A flat patch of exposed aromatic rings is an awkward thing to bind. There is no deep pocket to fill, so a binder has to cover the rings while accommodating the charges and backbone groups around them. That was the problem posed by this bacterial cold shock domain-containing protein, and the binder was a 124-residue nanobody.

Target sequence: MSDRLNGIVKWFSNAKGYGFIQPDEGDDVFVHHADIEMDGYRTLTEGEAVTFELVDNGTKGPRAQAVRRA

Starting nanobody: QVQLVESGGGLVQAGGSLRLSCAASERIFSFGAMGWFRQAPGKEREFVAAIYVGYGVTDYADSVKGRFTISRDNNKNTISLQMNSLKPEDTAVYYCAATRSTPKDFEAADFDHWGQGTQVTVSS

This is the structural model for those sequences.
Amino acid sequence: MSDRLNGIVKWFSNAKGYGFIQPDEGDDVFVHHADIEMDGYRTLTEGEAVTFELVDNGTKGPRAQAVRRA
Amino acid sequence: QVQLVESGGGLVQAGGSLRLSCAASERIFSFGAMGWFRQAPGKEREFVAAIYVGYGVTDYADSVKGRFTISRDNNKNTISLQMNSLKPEDTAVYYCAATRSTPKDFEAADFDHWGQGTQVTVSS
């Protein structure tokens, strides 16, 4: 929680509706299409720079929220 | 070193069910993904089902969708494959596999750890 982090989209699948972000530091972070902030169709492209808020409650893998293109 | 041990294989009539289990020698949430592959004689090892273990998100080969269900049990350090409505073409050795990465598509080359396999035979 708190500050925004930087990362690169590892992959995102429109068909699956989710993907993973590789942050500057740490393990890959799950992203669901619903947590992408943009107008129109919510999607990401492999290799794209993004910022996001990390949610890590310790019992599930880390998740990205409020994901925006950098 | 990671060890994966499959169980639950056997002989079953077409239309029947089996449940496969895979026990891991370490906590499964240390992996990015785990899954099941199968290999019939004379064929390449093919993807069946996978789960991103920390997230519970699953994926299936088209040939098994609606018939097979992958699940996890973090307390037992296992994943399972419930196989319903089995067909003779499901006959194969089934392998449990694990990777520490988060692959987009599940190819055998993406997985670093493999079990010894368990035979599933579906008779007509």

Numbering runs sequentially along each chain, with no antibody scheme. The target's strands presented W11, Y18, F20 and F30, bordered by K10, K16, D27, D28 and the loop from K60 to R63. The nanobody covered the rings with Y52, Y55 and V57 from CDR2 and T102 and K104 from CDR3, while its D59 formed a salt bridge with target K16. All structures and outcomes here were computed, and none came from an experiment. Each variant was built on the running best and compared with it; mutated positions always belong to the nanobody.

The first variant combined Y to H at position 52 with Y to F at position 55, and predicted affinity fell. Y52 had lain against target W11, Y18 and F20, but the smaller histidine no longer reached W11. F55 still covered target F20 and F30, yet had no hydroxyl to bond to the P62 backbone. Either loss could have mattered.

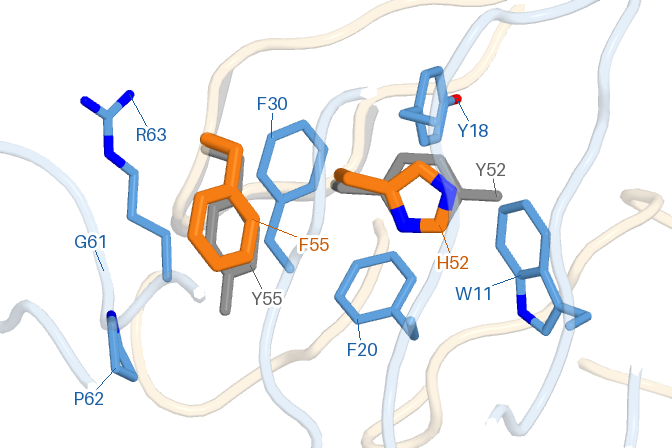
Y52H and Y55F near target W11, Y18, F20, F30 and P62, with old side chains gray, new ones orange and target residues blue. Each close-up shows one of several predicted models, with close polar atoms joined by dashes; a bond that most other predictions lack is treated as absent in the text.

V to I at position 57 left predicted affinity essentially unchanged. Both side chains rested against target Y18 and F30, so the extra carbon found no new partner. The starting design remained the running best.

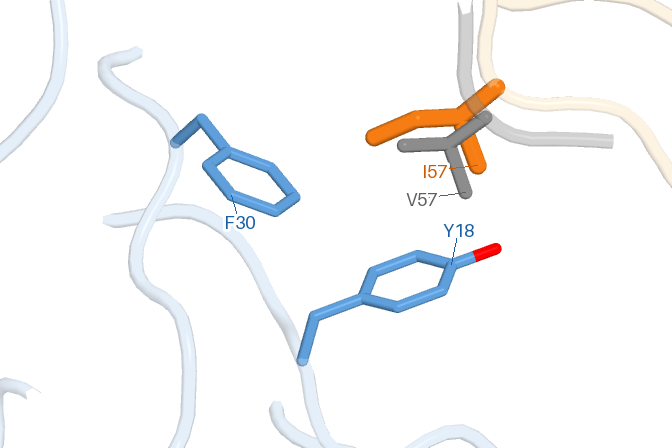
V57I beside target Y18 and F30.

With Y to T at position 55, V to F at position 57 and K to Y at position 104, predicted affinity fell sharply. No reliable complex could be modelled, leaving no new contacts to read. The mutations removed a ring from target F20 and F30 and added bulk beside Y18 and W11, but their effects could not be separated.

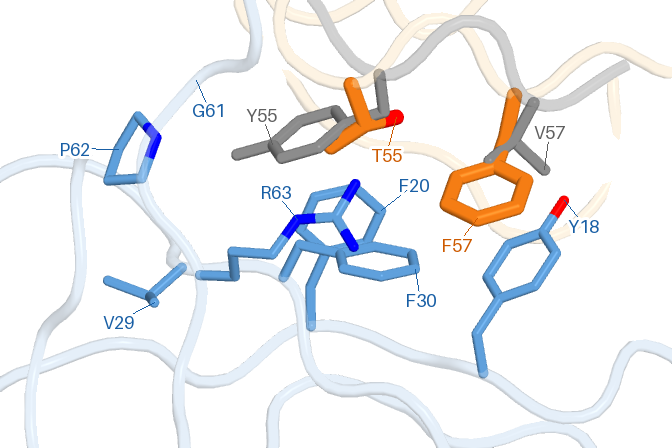
Y55T and V57F with target Y18, F20, F30 and P62.

Y to D at position 52 was expected to give a much weaker binder. The model could not place this variant with confidence either. Tyrosine had spanned target W11, Y18 and F20, and a short, charged side chain would probably both uncover those rings and be costly to bury against them.

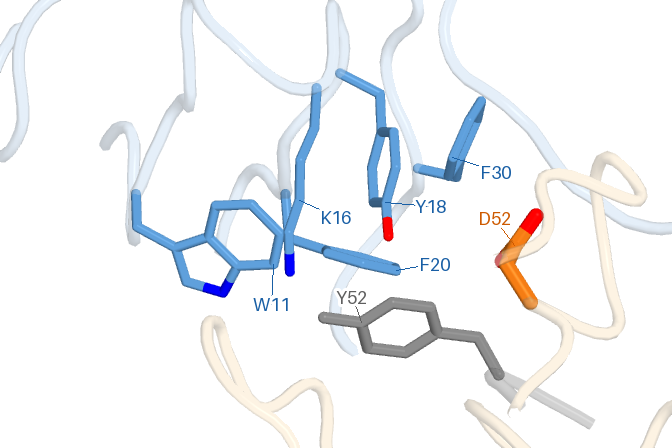
Y52D among target W11, Y18, F20 and F30.

G to A at position 54, P to A at position 103 and F to L at position 106 together lowered predicted affinity. The backbone hydrogen bond from position 54 to target G61 disappeared, and the alanine only brushed F30 and the nearby loop. A103 stayed marginal, and L106 lost a faint contact with target K16. Nanobody D105 gained a salt bridge to K16, which apparently did not compensate.

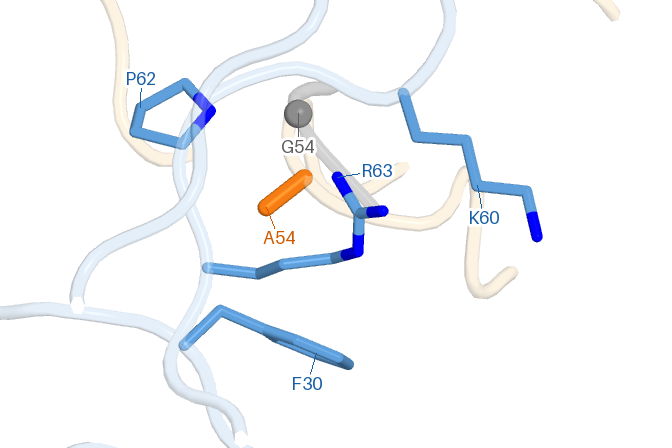
G54A near target F30, K60, P62 and R63, with the old binder laid onto the new pose.

Pairing V to I at position 57 with P to A at position 103 made predicted affinity fall. I57 kept target Y18 and F30, and position 103 still only grazed W11, but nanobody Y55 lost its bond to the P62 backbone. Since I57 alone had been neutral, suspicion fell on the loss of proline, which may have helped hold CDR3 in shape.

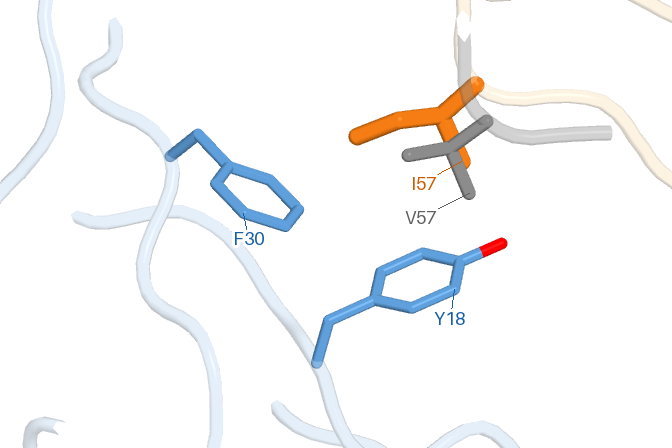
V57I against target Y18 and F30.

The variant with V to L at position 57 and P to W at position 103 was expected to be a weaker binder. Leucine met the same target rings as valine, and tryptophan, for all its size, hardly reached W11. Nanobody T102 gained packing against target D28, but Y52 lost contact with Y18 and Y55 lost its bond to P62, suggesting a less favorable fit for CDR2.

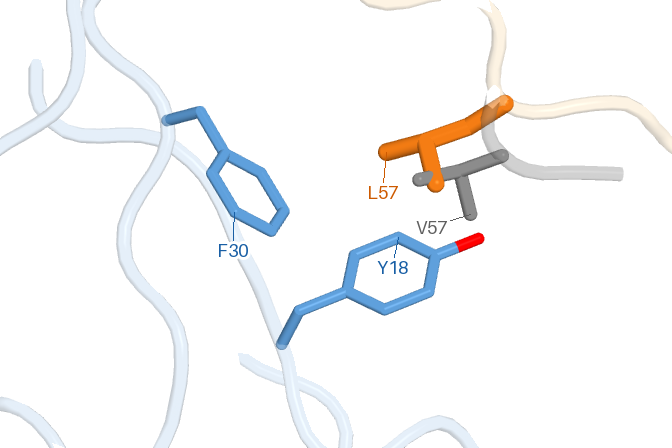
V57L beside target Y18 and F30.

Y to W at position 52, S to V at position 101 and K to F at position 104 brought a steep fall in predicted affinity. No dependable binding arrangement emerged. S101 had been peripheral, near target K10, whereas Y52 and K104 had both leaned on W11. Bulkier rings may have crowded that spot, though no mutation was isolated.

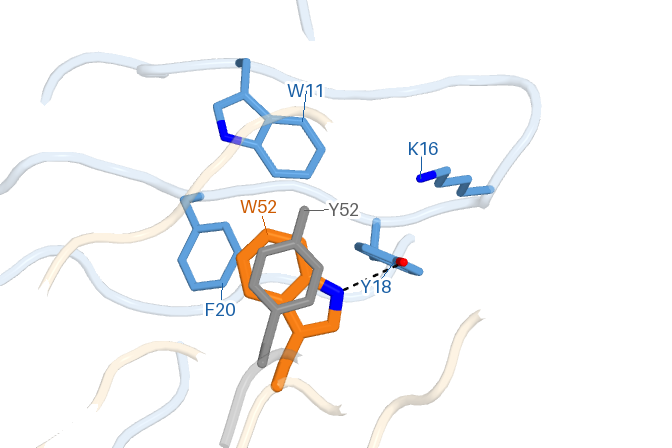
Y52W with target W11, K16, Y18 and F20.

K to Y at position 104, on its own, lowered predicted affinity. Lysine had lain along target W11 while its backbone hydrogen-bonded to K16. Tyrosine touched W11, S13 and K16 but lost that bond. A flexible chain may suit this spot better, and a positive charge near a tryptophan ring can also be favorable.

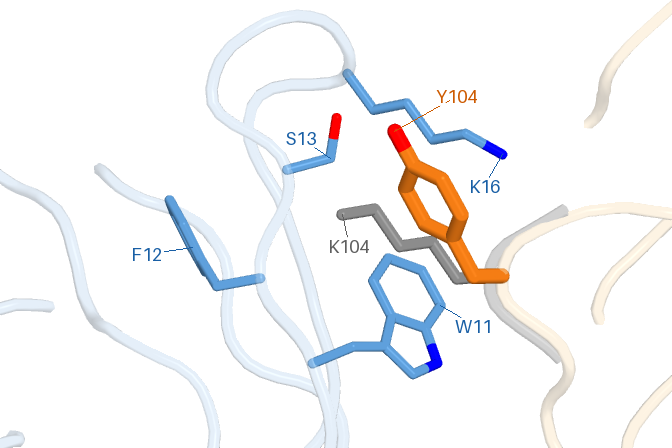
K104Y near target W11, F12, S13 and K16.

When V to I at position 57 was combined with T to L at position 102, predicted affinity rose. Threonine had hydrogen-bonded to target K10 and D28. Leucine gave up those bonds, kept the backbone bond to W11, and nestled against D28 as well as F20. I57 kept the usual contacts and had been neutral alone, so better nonpolar coverage at 102 was the likelier cause. The gain came even though nanobody Y55 lost its bond to P62. Both mutations entered the running best.

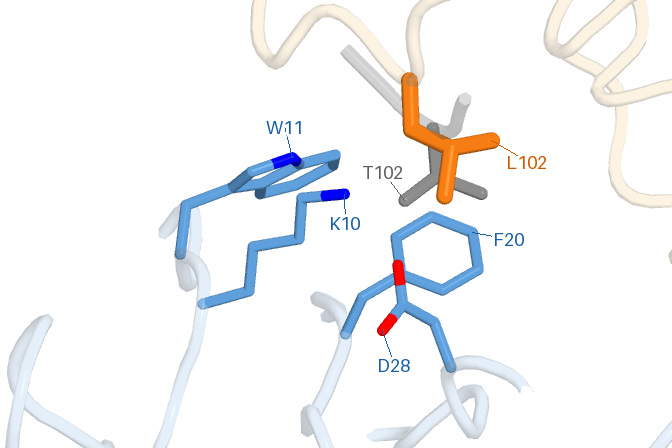
T102L among target K10, W11, F20 and D28.

Y to D at position 52, G to E at position 54 and K to D at position 104 gave what was expected to be a far weaker binder. No credible complex was found. Acids replaced both side chains lying on target W11, and another arrived by the K60 loop. D52 had been very damaging alone and could have been enough here.

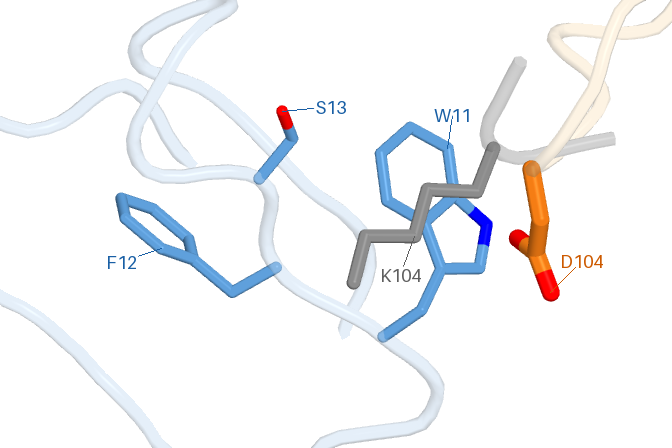
K104D beside target W11, F12 and S13.

Y to W at position 55 raised predicted affinity. In the running best, tyrosine had contacted target F20, D28, F30 and P62, hydrogen-bonding to the D28 backbone and, through its own backbone, to R63. Tryptophan lay across F20, F30, G61 and P62 and restored the bond to the P62 backbone. Its broad ring, which also carries a hydrogen bond donor, plausibly suited the junction of sheet and loop. W55 was carried forward.

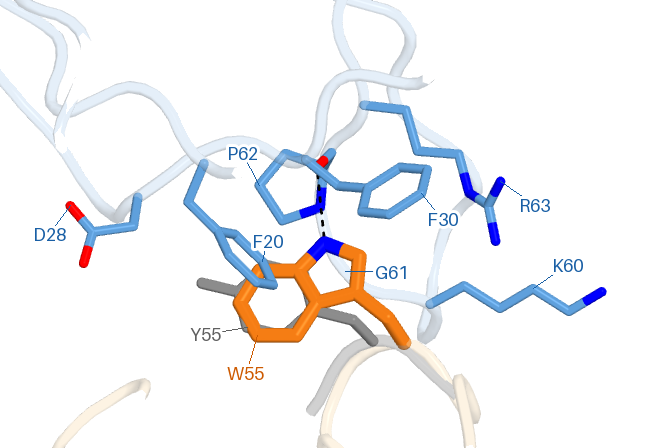
Y55W with target F20, D28, F30, G61, P62 and R63.

Predicted affinity dropped steeply with W to L at position 55 plus K to Q at position 104. Leucine still reached target F20, F30 and G61 but lost both the packing and the hydrogen bond at P62. Glutamine kept lysine's contacts, without its charge, and nanobody F31 picked up target D27. The visible losses pointed to position 55, although Q104 could have contributed.

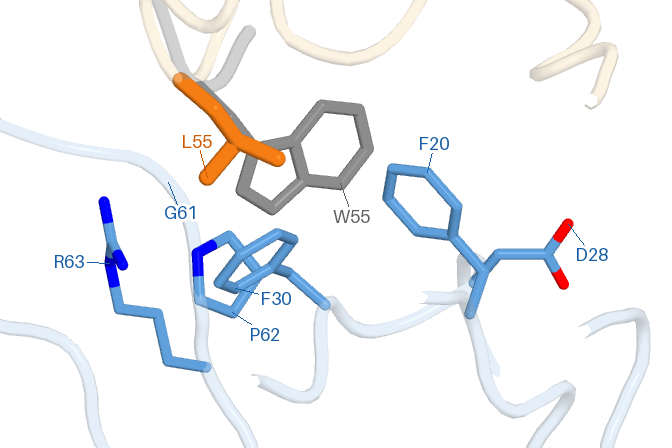
W55L near target F20, F30, G61 and P62.

F to I at position 106 was expected to give a weaker binder. Phenylalanine had only skimmed target K16, and isoleucine made no consistent contact. So small a change hardly explained the result; the ring may have supported CDR3 itself.

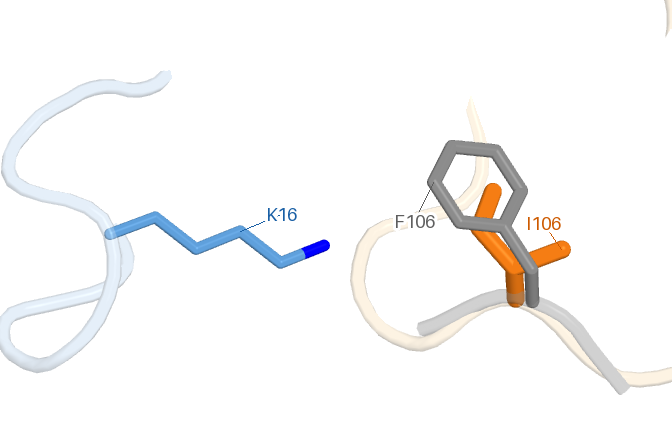
F106I near target K16.

With G to R at position 54, D to E at position 105 and A to V at position 108, predicted affinity rose. R54 kept the backbone bond to target G61 and added a salt bridge to D27. E105 remained on the fringe of target K16, and position 108 had no lasting target contact before or after. The salt bridge was the most plausible explanation, but it was not tested separately. All three mutations joined the running best.

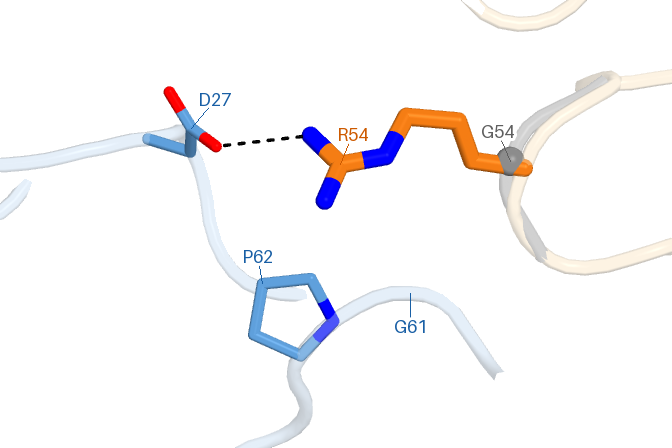
G54R with target D27, G61 and P62.

T to D at position 58 together with L to W at position 102 caused a large fall in predicted affinity. Position 58 lost a slight touch on target Y18, while W102 kept leucine's contacts with W11, F20 and D28. The contacts did not account for the drop, though crowding at 102 or the new charge at 58 could have.

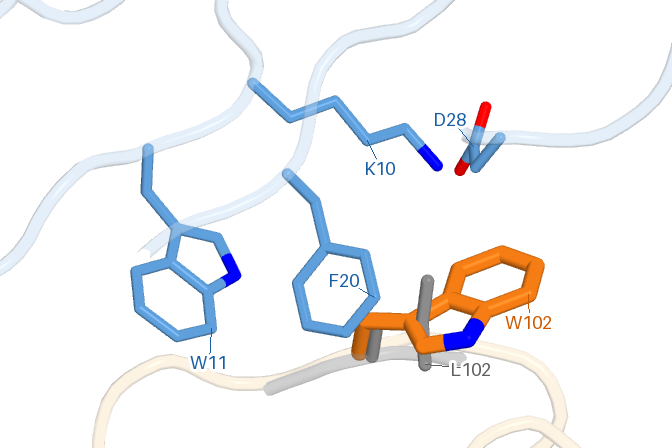
L102W among target K10, W11, F20 and D28.

R to Y at position 54, I to Y at position 57 and L to E at position 102 were together expected to weaken binding. Y54 lay along the target's K60 to P62 stretch but gave up the D27 salt bridge, and Y57 met the same rings as isoleucine. E102 gained a salt bridge to target K10 while sitting close to D28, where repulsion may have offset the benefit.

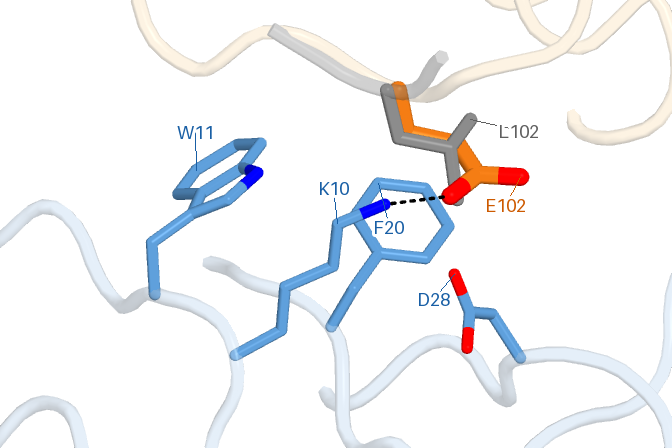
L102E with target K10, W11, F20 and D28.

P to E at position 103 with F to L at position 106 lowered predicted affinity. Position 103 still just grazed target W11, position 106 lost its faint touch on K16, and nanobody W55 gained a backbone bond to R63. These contacts explained little, again hinting at a role in loop shape.

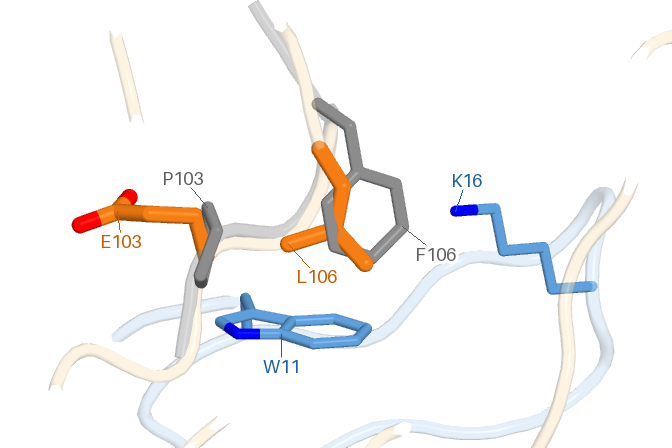
P103E and F106L near target W11 and K16.

The overall best therefore carried R54, W55, I57, L102, E105 and V108. It was predicted to bind far more strongly than the starting nanobody, with a confidently modelled interface.

Final sequence: QVQLVESGGGLVQAGGSLRLSCAASERIFSFGAMGWFRQAPGKEREFVAAIYVRWGITDYADSVKGRFTISRDNNKNTISLQMNSLKPEDTAVYYCAATRSLPKEFEVADFDHWGQGTQVTVSS

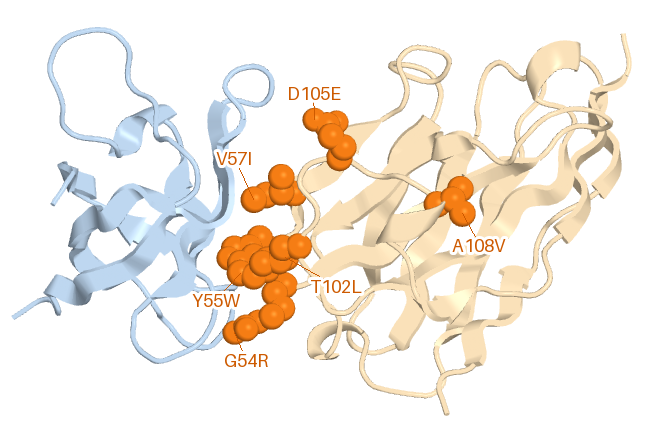
The whole final complex, with the target pale blue, the binder pale orange and side chains that differ from the start as orange spheres.

For this target, the predictions favored aromatic cover from CDR2: tyrosine at 52 over target W11, Y18 and F20, and tryptophan at 55 over F20 and F30, bonding to the P62 backbone. Valine or isoleucine served at 57 against Y18 and F30. In CDR3 they favored a medium-sized nonpolar side chain at 102, between F20 and D28, and lysine at 104 along W11. Complementary charges sat at the rim, with nanobody R54 facing target D27 and nanobody D59 facing K16, though neither pair was tested alone. Backbone bonds to target W11, K16 and G61 completed the interface.

The predictions argued against an acid at 52 and a ring at 104 and, less certainly, against small side chains at 55 or a bulky or acidic one at 102. They also favored leaving P103 and F106 alone: both scarcely met the target, yet every variant that replaced either was expected to bind more weakly.